Side-chain requirements for a nanobody against TrmO

The site on TrmO, a tRNA (N6-threonylcarbamoyladenosine(37)-N6)-methyltransferase from the Terrabacteria group, posed a problem of mixed chemistry. Amides and charged groups lay among aromatic and aliphatic side chains, so a binder had to cover nonpolar surface while replacing the hydrogen bonds that polar groups make with water. All structures here were computed, and each effect reflects a model's rating of the predicted interface rather than a measurement.

Target sequence: MDILMKPIGYIQSPFKEKKHIPKQATISEGISASIQLLNEYEVGIEDIHEGSYGIILFYFHESEGYSLKTISHKTGKMRGIFSTRSPNRPNGIGFSIVKFTKIHGTTIEFQGVDMIDGTPVLDIKPYDEELNPKI

Starting nanobody (VHH): QVQLQESGGGLVQAGGSLRLSCAASGTADRVLESGWYRQAPGKQREWVAGIASNGRISYADFVKGRFTISRDNAKNTVFLQMNSLKPEDTAVYYCNRLVWLDNPFVRPWGKGTQVTVSS

Residues were numbered sequentially along each chain, without an antibody scheme. Each mutant was made from the running best and compared with it.

The first mutant carried E33→D in CDR1, where the glutamate lay against target L38 and N39 and hydrogen-bonded to the N39 backbone. Predicted affinity increased, and the mutation was kept. Aspartate preserved the backbone bond and the L38 contact but no longer packed against N39. Being a methylene shorter, it may have held the carboxylate in place at a lower cost in flexibility.

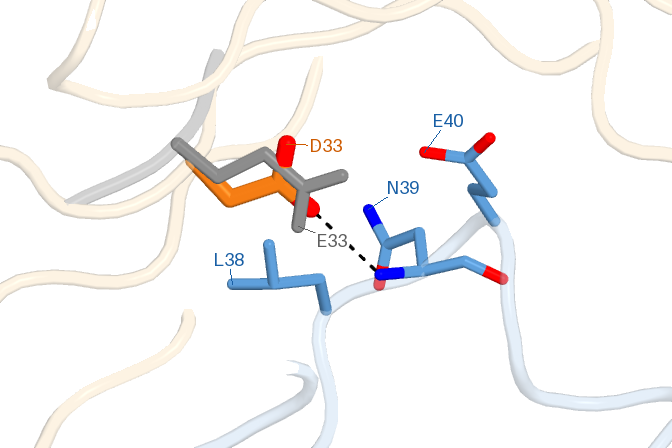
Binder E33→D beside target L38, N39 and E40, with the old side chain gray, the new one orange and target residues blue. The close-ups each come from a single predicted structure, whose polar contacts are dashed; the description keeps to bonds found in a majority of the models.

R107→N replaced a CDR3 arginine that hydrogen-bonded to target Q36, N39 and T106 and to the L37 and T106 backbones. By the model, this mutant was far less likely to bind, and it was dropped. No reliable complex emerged, probably because asparagine lacked the reach and the donor groups to span that network.

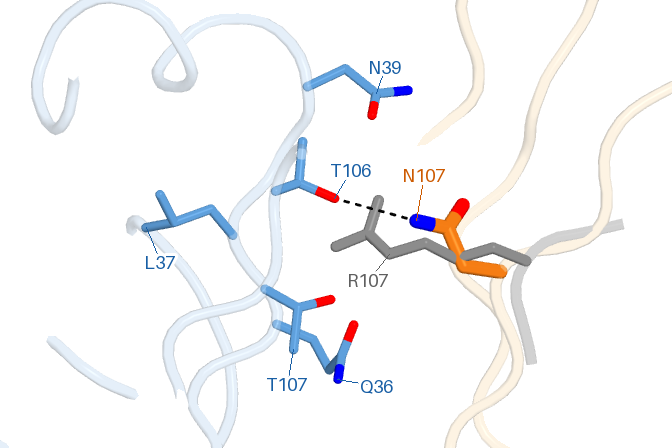
Binder R107→N with target Q36, L37, N39 and T106.

L32→P, R56→V and L98→M were made together. Binder L32 contacted target Y10, and binder L98 contacted target Q36. In CDR2, R56 formed a salt bridge with target E40 and a hydrogen bond with Y41, while lying against the like-charged K6. Predicted affinity fell sharply, and none was kept. The model could not place the binder confidently. Lost arginine bonds or a proline-distorted CDR1 could have been responsible, but the effects were not separated.

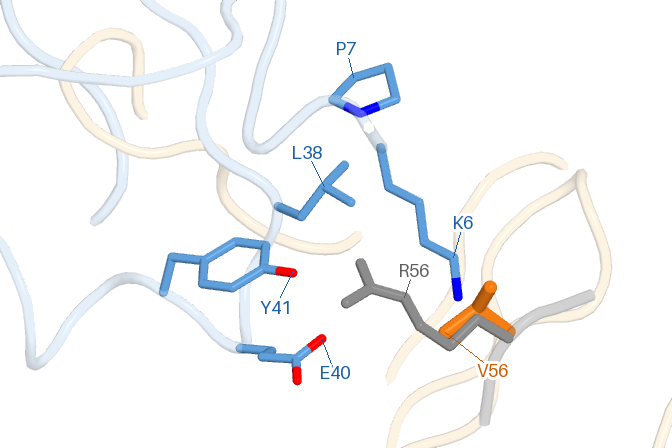
Binder R56→V, overlaid on the earlier design's pose, near target K6, E40 and Y41.

G50→N added a side chain at a CDR2 position that had no consistent target contact. The mutation was expected to enhance affinity and entered the running best. The new amide hydrogen-bonded to target N39 and E40 and rested against N39, apparently filling a polar gap. Elsewhere, binder Y37 gained a hydrogen bond to target E42 and the binder F105 backbone gained one to target Q12, while binder R107 lost its bonds to target Q36 and the T106 backbone.

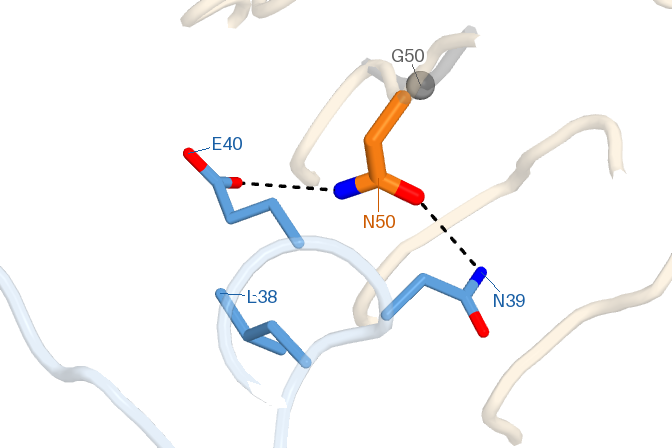
Binder G50→N beside target L38, N39 and E40.

D33→N neutralized the binder aspartate that touched target L38 and bonded to the N39 backbone. A large decrease in predicted affinity followed, so aspartate stayed. Asparagine retained those contacts and even added a hydrogen bond to N39, so the contacts did not explain the result, although the binder F105 backbone lost its bond to target Q12. Because the side chains are nearly identical in shape, the negative charge itself may have mattered.

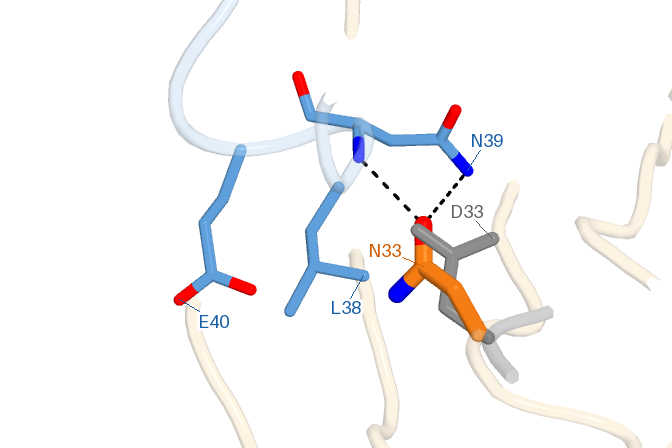
Binder D33→N with target L38, N39 and E40.

In CDR2, N54→D altered an asparagine that only grazed target K6. The model rated this mutant more likely to bind, and it became the running best. The aspartate formed a salt bridge with K6, and binder R56 gained a hydrogen bond to the target P7 backbone. The added negative charge may also have eased repulsion between that arginine and the target lysine.

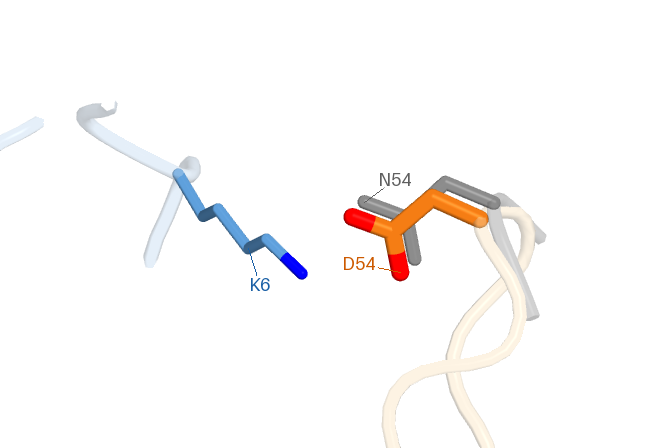
Binder N54→D next to target K6.

N50→Y put an aromatic ring in place of the binder amide bonded to target N39 and E40. It was expected to reduce affinity greatly and was rejected. No dependable pose was found, suggesting that a space that accepted glycine or asparagine was too small for tyrosine.

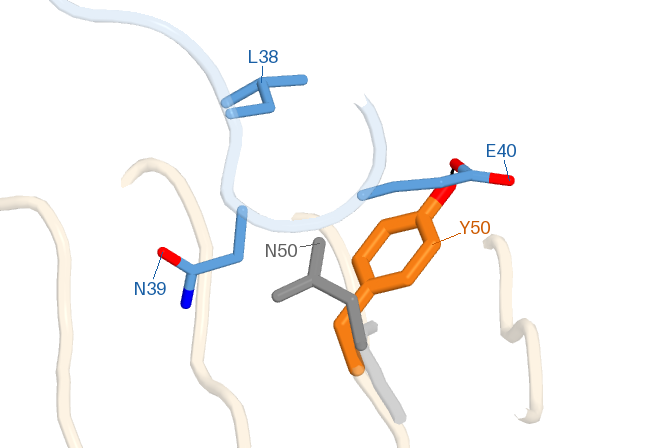
Binder N50→Y near target L38, N39 and E40.

W100→R changed a CDR3 tryptophan that covered target D117 and G118 and hydrogen-bonded to D117. Predicted affinity was essentially unchanged, and the running best kept its tryptophan. Arginine formed a salt bridge with D117 but gave up the ring's packing. Binder N103 also lost its packing against target D117 and its bond to the S13 backbone, and binder R56 lost its bond to target P7. The gain and the losses plausibly cancelled.

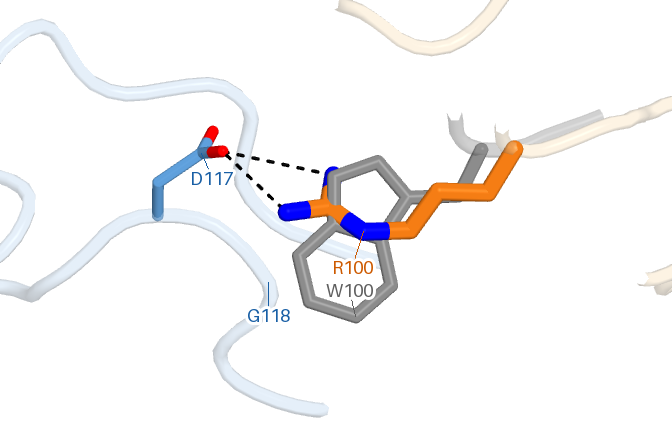
Binder W100→R with target D117 and G118.

The next mutant combined W100→R with A52→V and P104→K. The tryptophan lay against target D117 and G118 as before, while A52 in CDR2 and P104 in CDR3 made only marginal contact with target L38 and Q12, respectively. Predicted affinity rose, and all three mutations were carried forward. Valine packed against L38, lysine remained at the fringe of Q12, and arginine bridged to D117 with the same accompanying losses. Since W100→R alone had been neutral, the added hydrophobic contact was a plausible source of the gain, though valine and lysine were not tested separately.

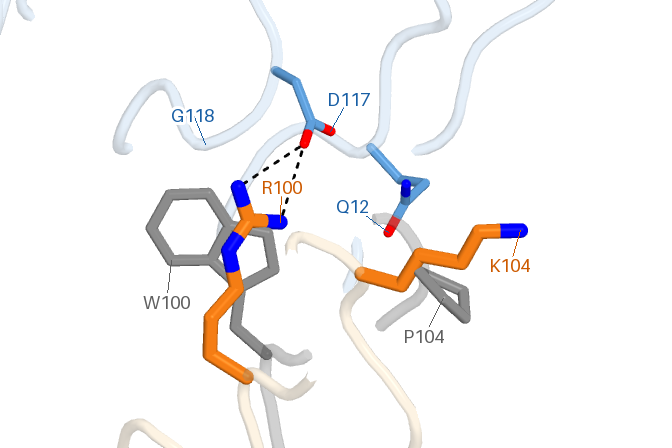
Binder W100→R and P104→K with target Q12, D117 and G118.

D33→N, V52→N and F105→L were then combined. Binder D33 and V52 both touched target L38, and D33 bonded to the N39 backbone. In CDR3, F105 lay across target Y10, I11, Q12, Q36 and G118. The mutant was much less likely to bind, by the model, and was discarded without a credible pose. D33→N had been damaging alone and might have sufficed, so the cost of a polar residue at 52 or a smaller one at 105 remained unknown.

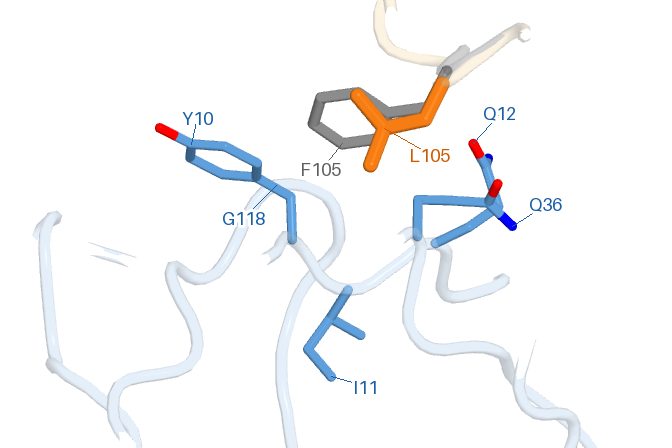
Binder F105→L, overlaid on the earlier design's pose, among target Y10, I11, Q12, Q36 and G118.

Another mutant carried S34→K, V52→A and F105→M. Binder S34 skirted target N39, the valine contacted target L38, and the phenylalanine covered the patch around target Y10. Predicted affinity decreased, leaving the running best unchanged. Lysine hardly engaged N39, and alanine gave up most of the L38 contact. Methionine still reached target Y10, Q12 and Q36 and kept the backbone bond to Q12, but missed I11 and G118. Poorer packing at either position was a likely cause, although the lysine could also have contributed.

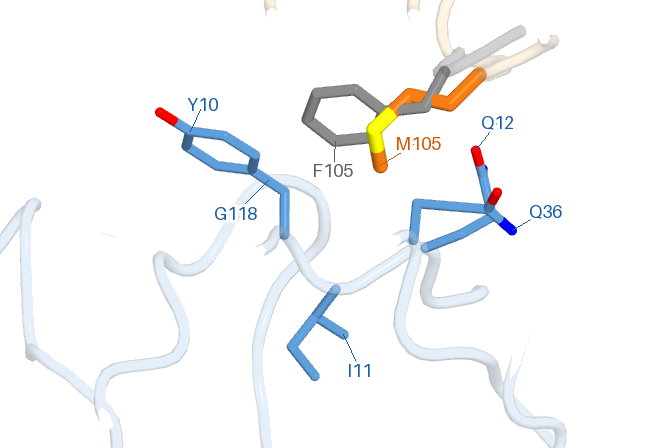
Binder F105→M among target Y10, I11, Q12, Q36 and G118.

G35→N enlarged a CDR1 glycine that only brushed target N39. Predicted affinity dropped steeply, and glycine was retained. The asparagine packed against N39, but binder W47 and N50 both lost their packing there, and N50 lost its hydrogen bond to that residue. The added side chain seemed to displace better partners.

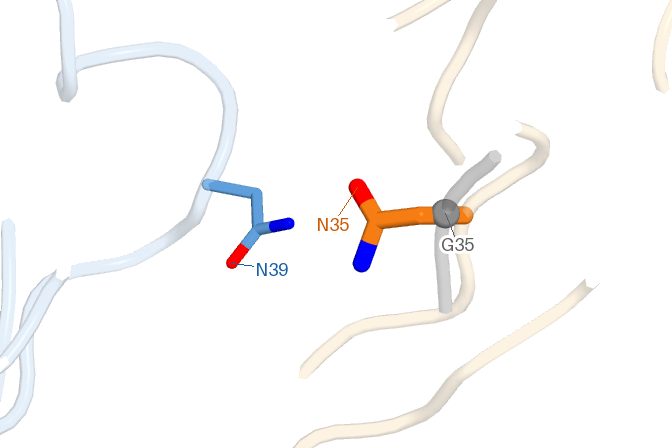
Binder G35→N next to target N39.

D33→N was tested alone again in the updated running best, where the aspartate still met target L38 and the N39 backbone. Once more it was expected to reduce affinity greatly and was not adopted. Asparagine made the same contacts, which again pointed to an effect of charge that the contacts did not reveal.

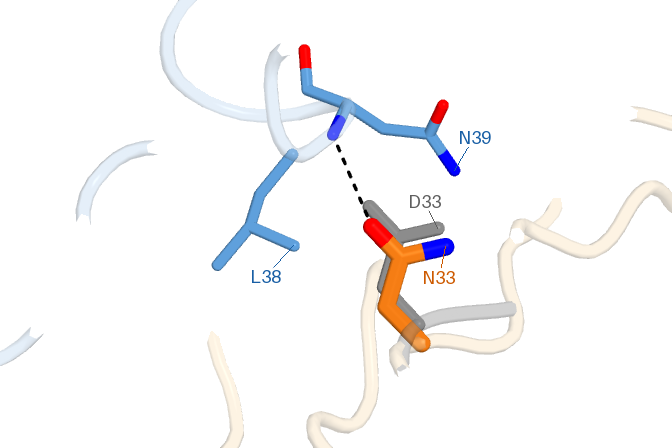
Binder D33→N beside target L38 and N39.

D33→P exchanged the same aspartate, with its bond to the target N39 backbone, for a cyclic residue. The model judged binding far less likely, and the mutant was set aside. Its position on the target was uncertain. Proline removed both the charge and the hydrogen-bonding group, and may also have bent the loop.

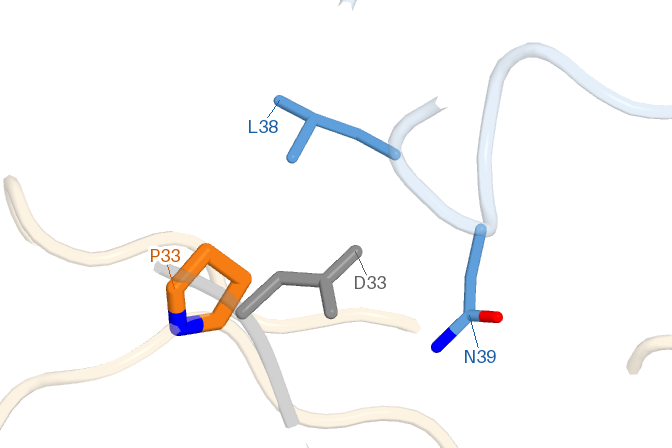
Binder D33→P, overlaid on the earlier design's pose, near target L38 and N39.

L32→V shortened the CDR1 side chain resting on target Y10. Predicted affinity stayed about level, and leucine remained. Valine still contacted Y10, suggesting that either aliphatic residue could serve. Binder R45 gained a salt bridge with target E42, perhaps offsetting the loss of the bridge from binder D54 to target K6 and of the contact between binder F105 and target I11.

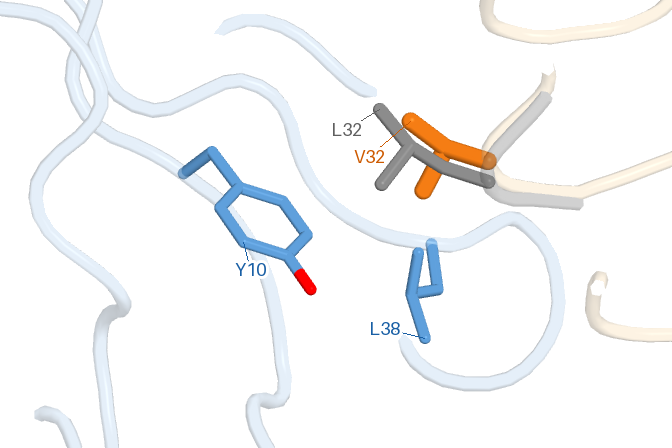
Binder L32→V with target Y10 and L38.

L32→V was next combined with R30→L and N50→L. Binder L32 packed against target Y10, which binder R30 scarcely reached, and binder N50 bonded to target N39 and E40. The combination was expected to reduce affinity severely and was not kept. No trustworthy complex was obtained. With L32→V neutral alone, loss of the amide at 50 was the likeliest cause, though this mutant did not isolate it.

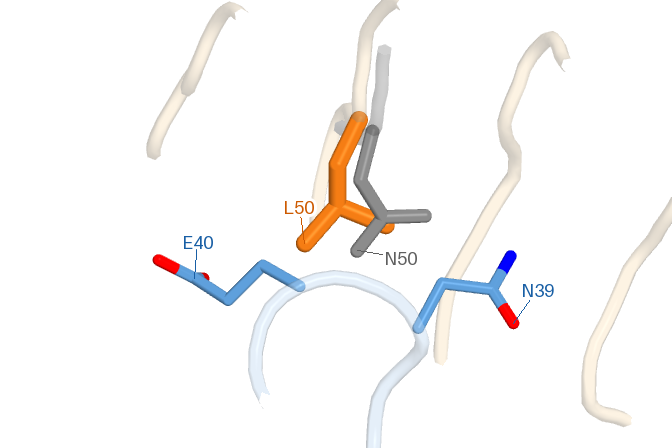
Binder N50→L beside target N39 and E40.

N50→L alone removed the same amide from beside target N39 and E40. Predicted affinity decreased sharply, and asparagine stayed. The model again failed to settle on a pose, so this mutation was enough to account for the preceding result. Leucine is close to asparagine in size but its side chain cannot hydrogen-bond, and it probably covered polar target groups without satisfying them.

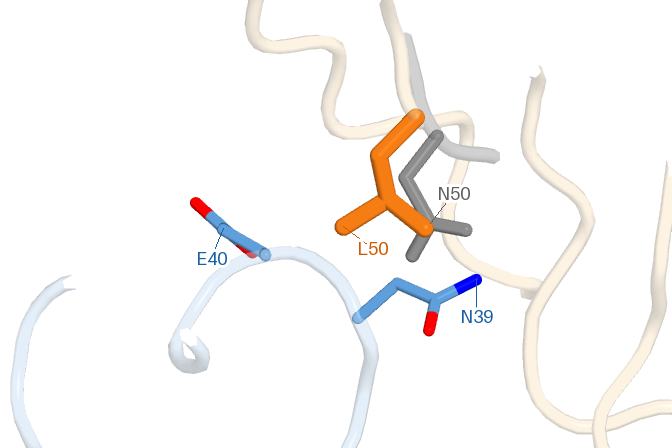
Binder N50→L with target N39 and E40.

D54→T, R56→L and R107→H changed three charged binder residues. The aspartate paired with target K6, R56 lay against that lysine and bonded to target Y41, and R107 bonded to target N39, T106 and the L37 backbone. By the model, the mutant was far less likely to bind, and the running best stood. No clear binding mode remained. Earlier results at 54 and 107 suggested that lost polar bonds were responsible, but no single mutation could be blamed.

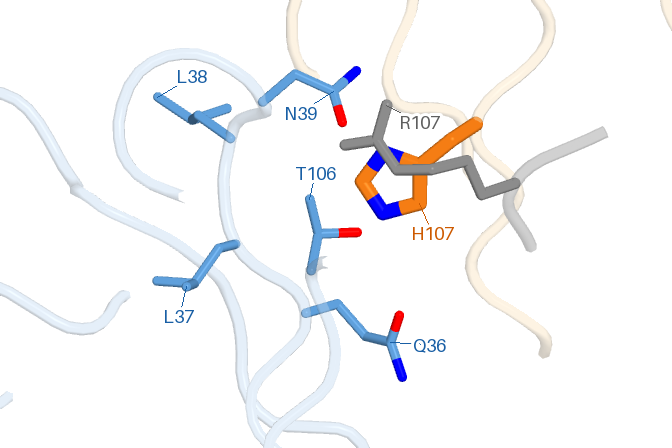
Binder R107→H near target Q36, L37, N39 and T106.

The best design overall carried E33→D, G50→N, A52→V, N54→D, W100→R and P104→K. Its interface was modelled with confidence, and its predicted affinity was far above that of the starting nanobody.

Final sequence: QVQLQESGGGLVQAGGSLRLSCAASGTADRVLDSGWYRQAPGKQREWVANIVSDGRISYADFVKGRFTISRDNAKNTVFLQMNSLKPEDTAVYYCNRLVRLDNKFVRPWGKGTQVTVSS

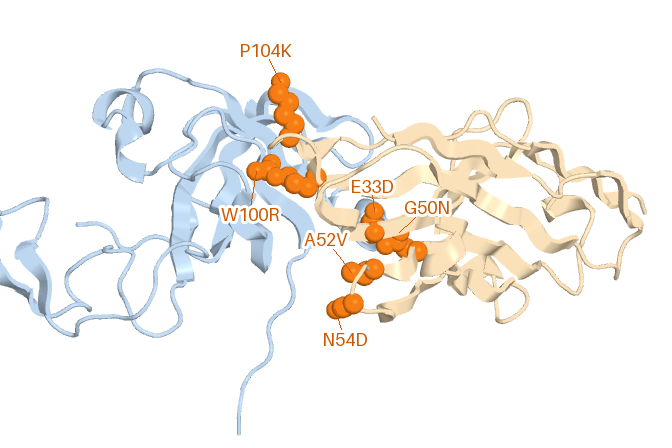
The whole final complex, with the target pale blue, the binder pale orange and side chains that differ from the start as orange spheres.

The predictions favored a closely fitted polar network around target N39 and E40. It comprised aspartate at binder 33, asparagine at 50 and arginine at 107, supported by binder Y37, W47, S58 and N96, which were never varied. Around it, the preferred design placed phenylalanine at 105 across the target strand from Y10 to Q12, leucine or valine at 32 against Y10, and valine at 52 against L38, although the evidence for 52 and 105 came only from combined mutations. Aspartate was favored at binder 54, opposite target K6, while tryptophan and arginine served about equally at binder 100, opposite target D117.

The predictions disfavored removing the binder's negative charge at 33, placing a bulky or nonpolar residue at 50, shortening the arginine at 107, or crowding target N39 from position 35. An added contact was no guarantee of higher predicted affinity when it came at the expense of an existing charge or a neighbor's bonds.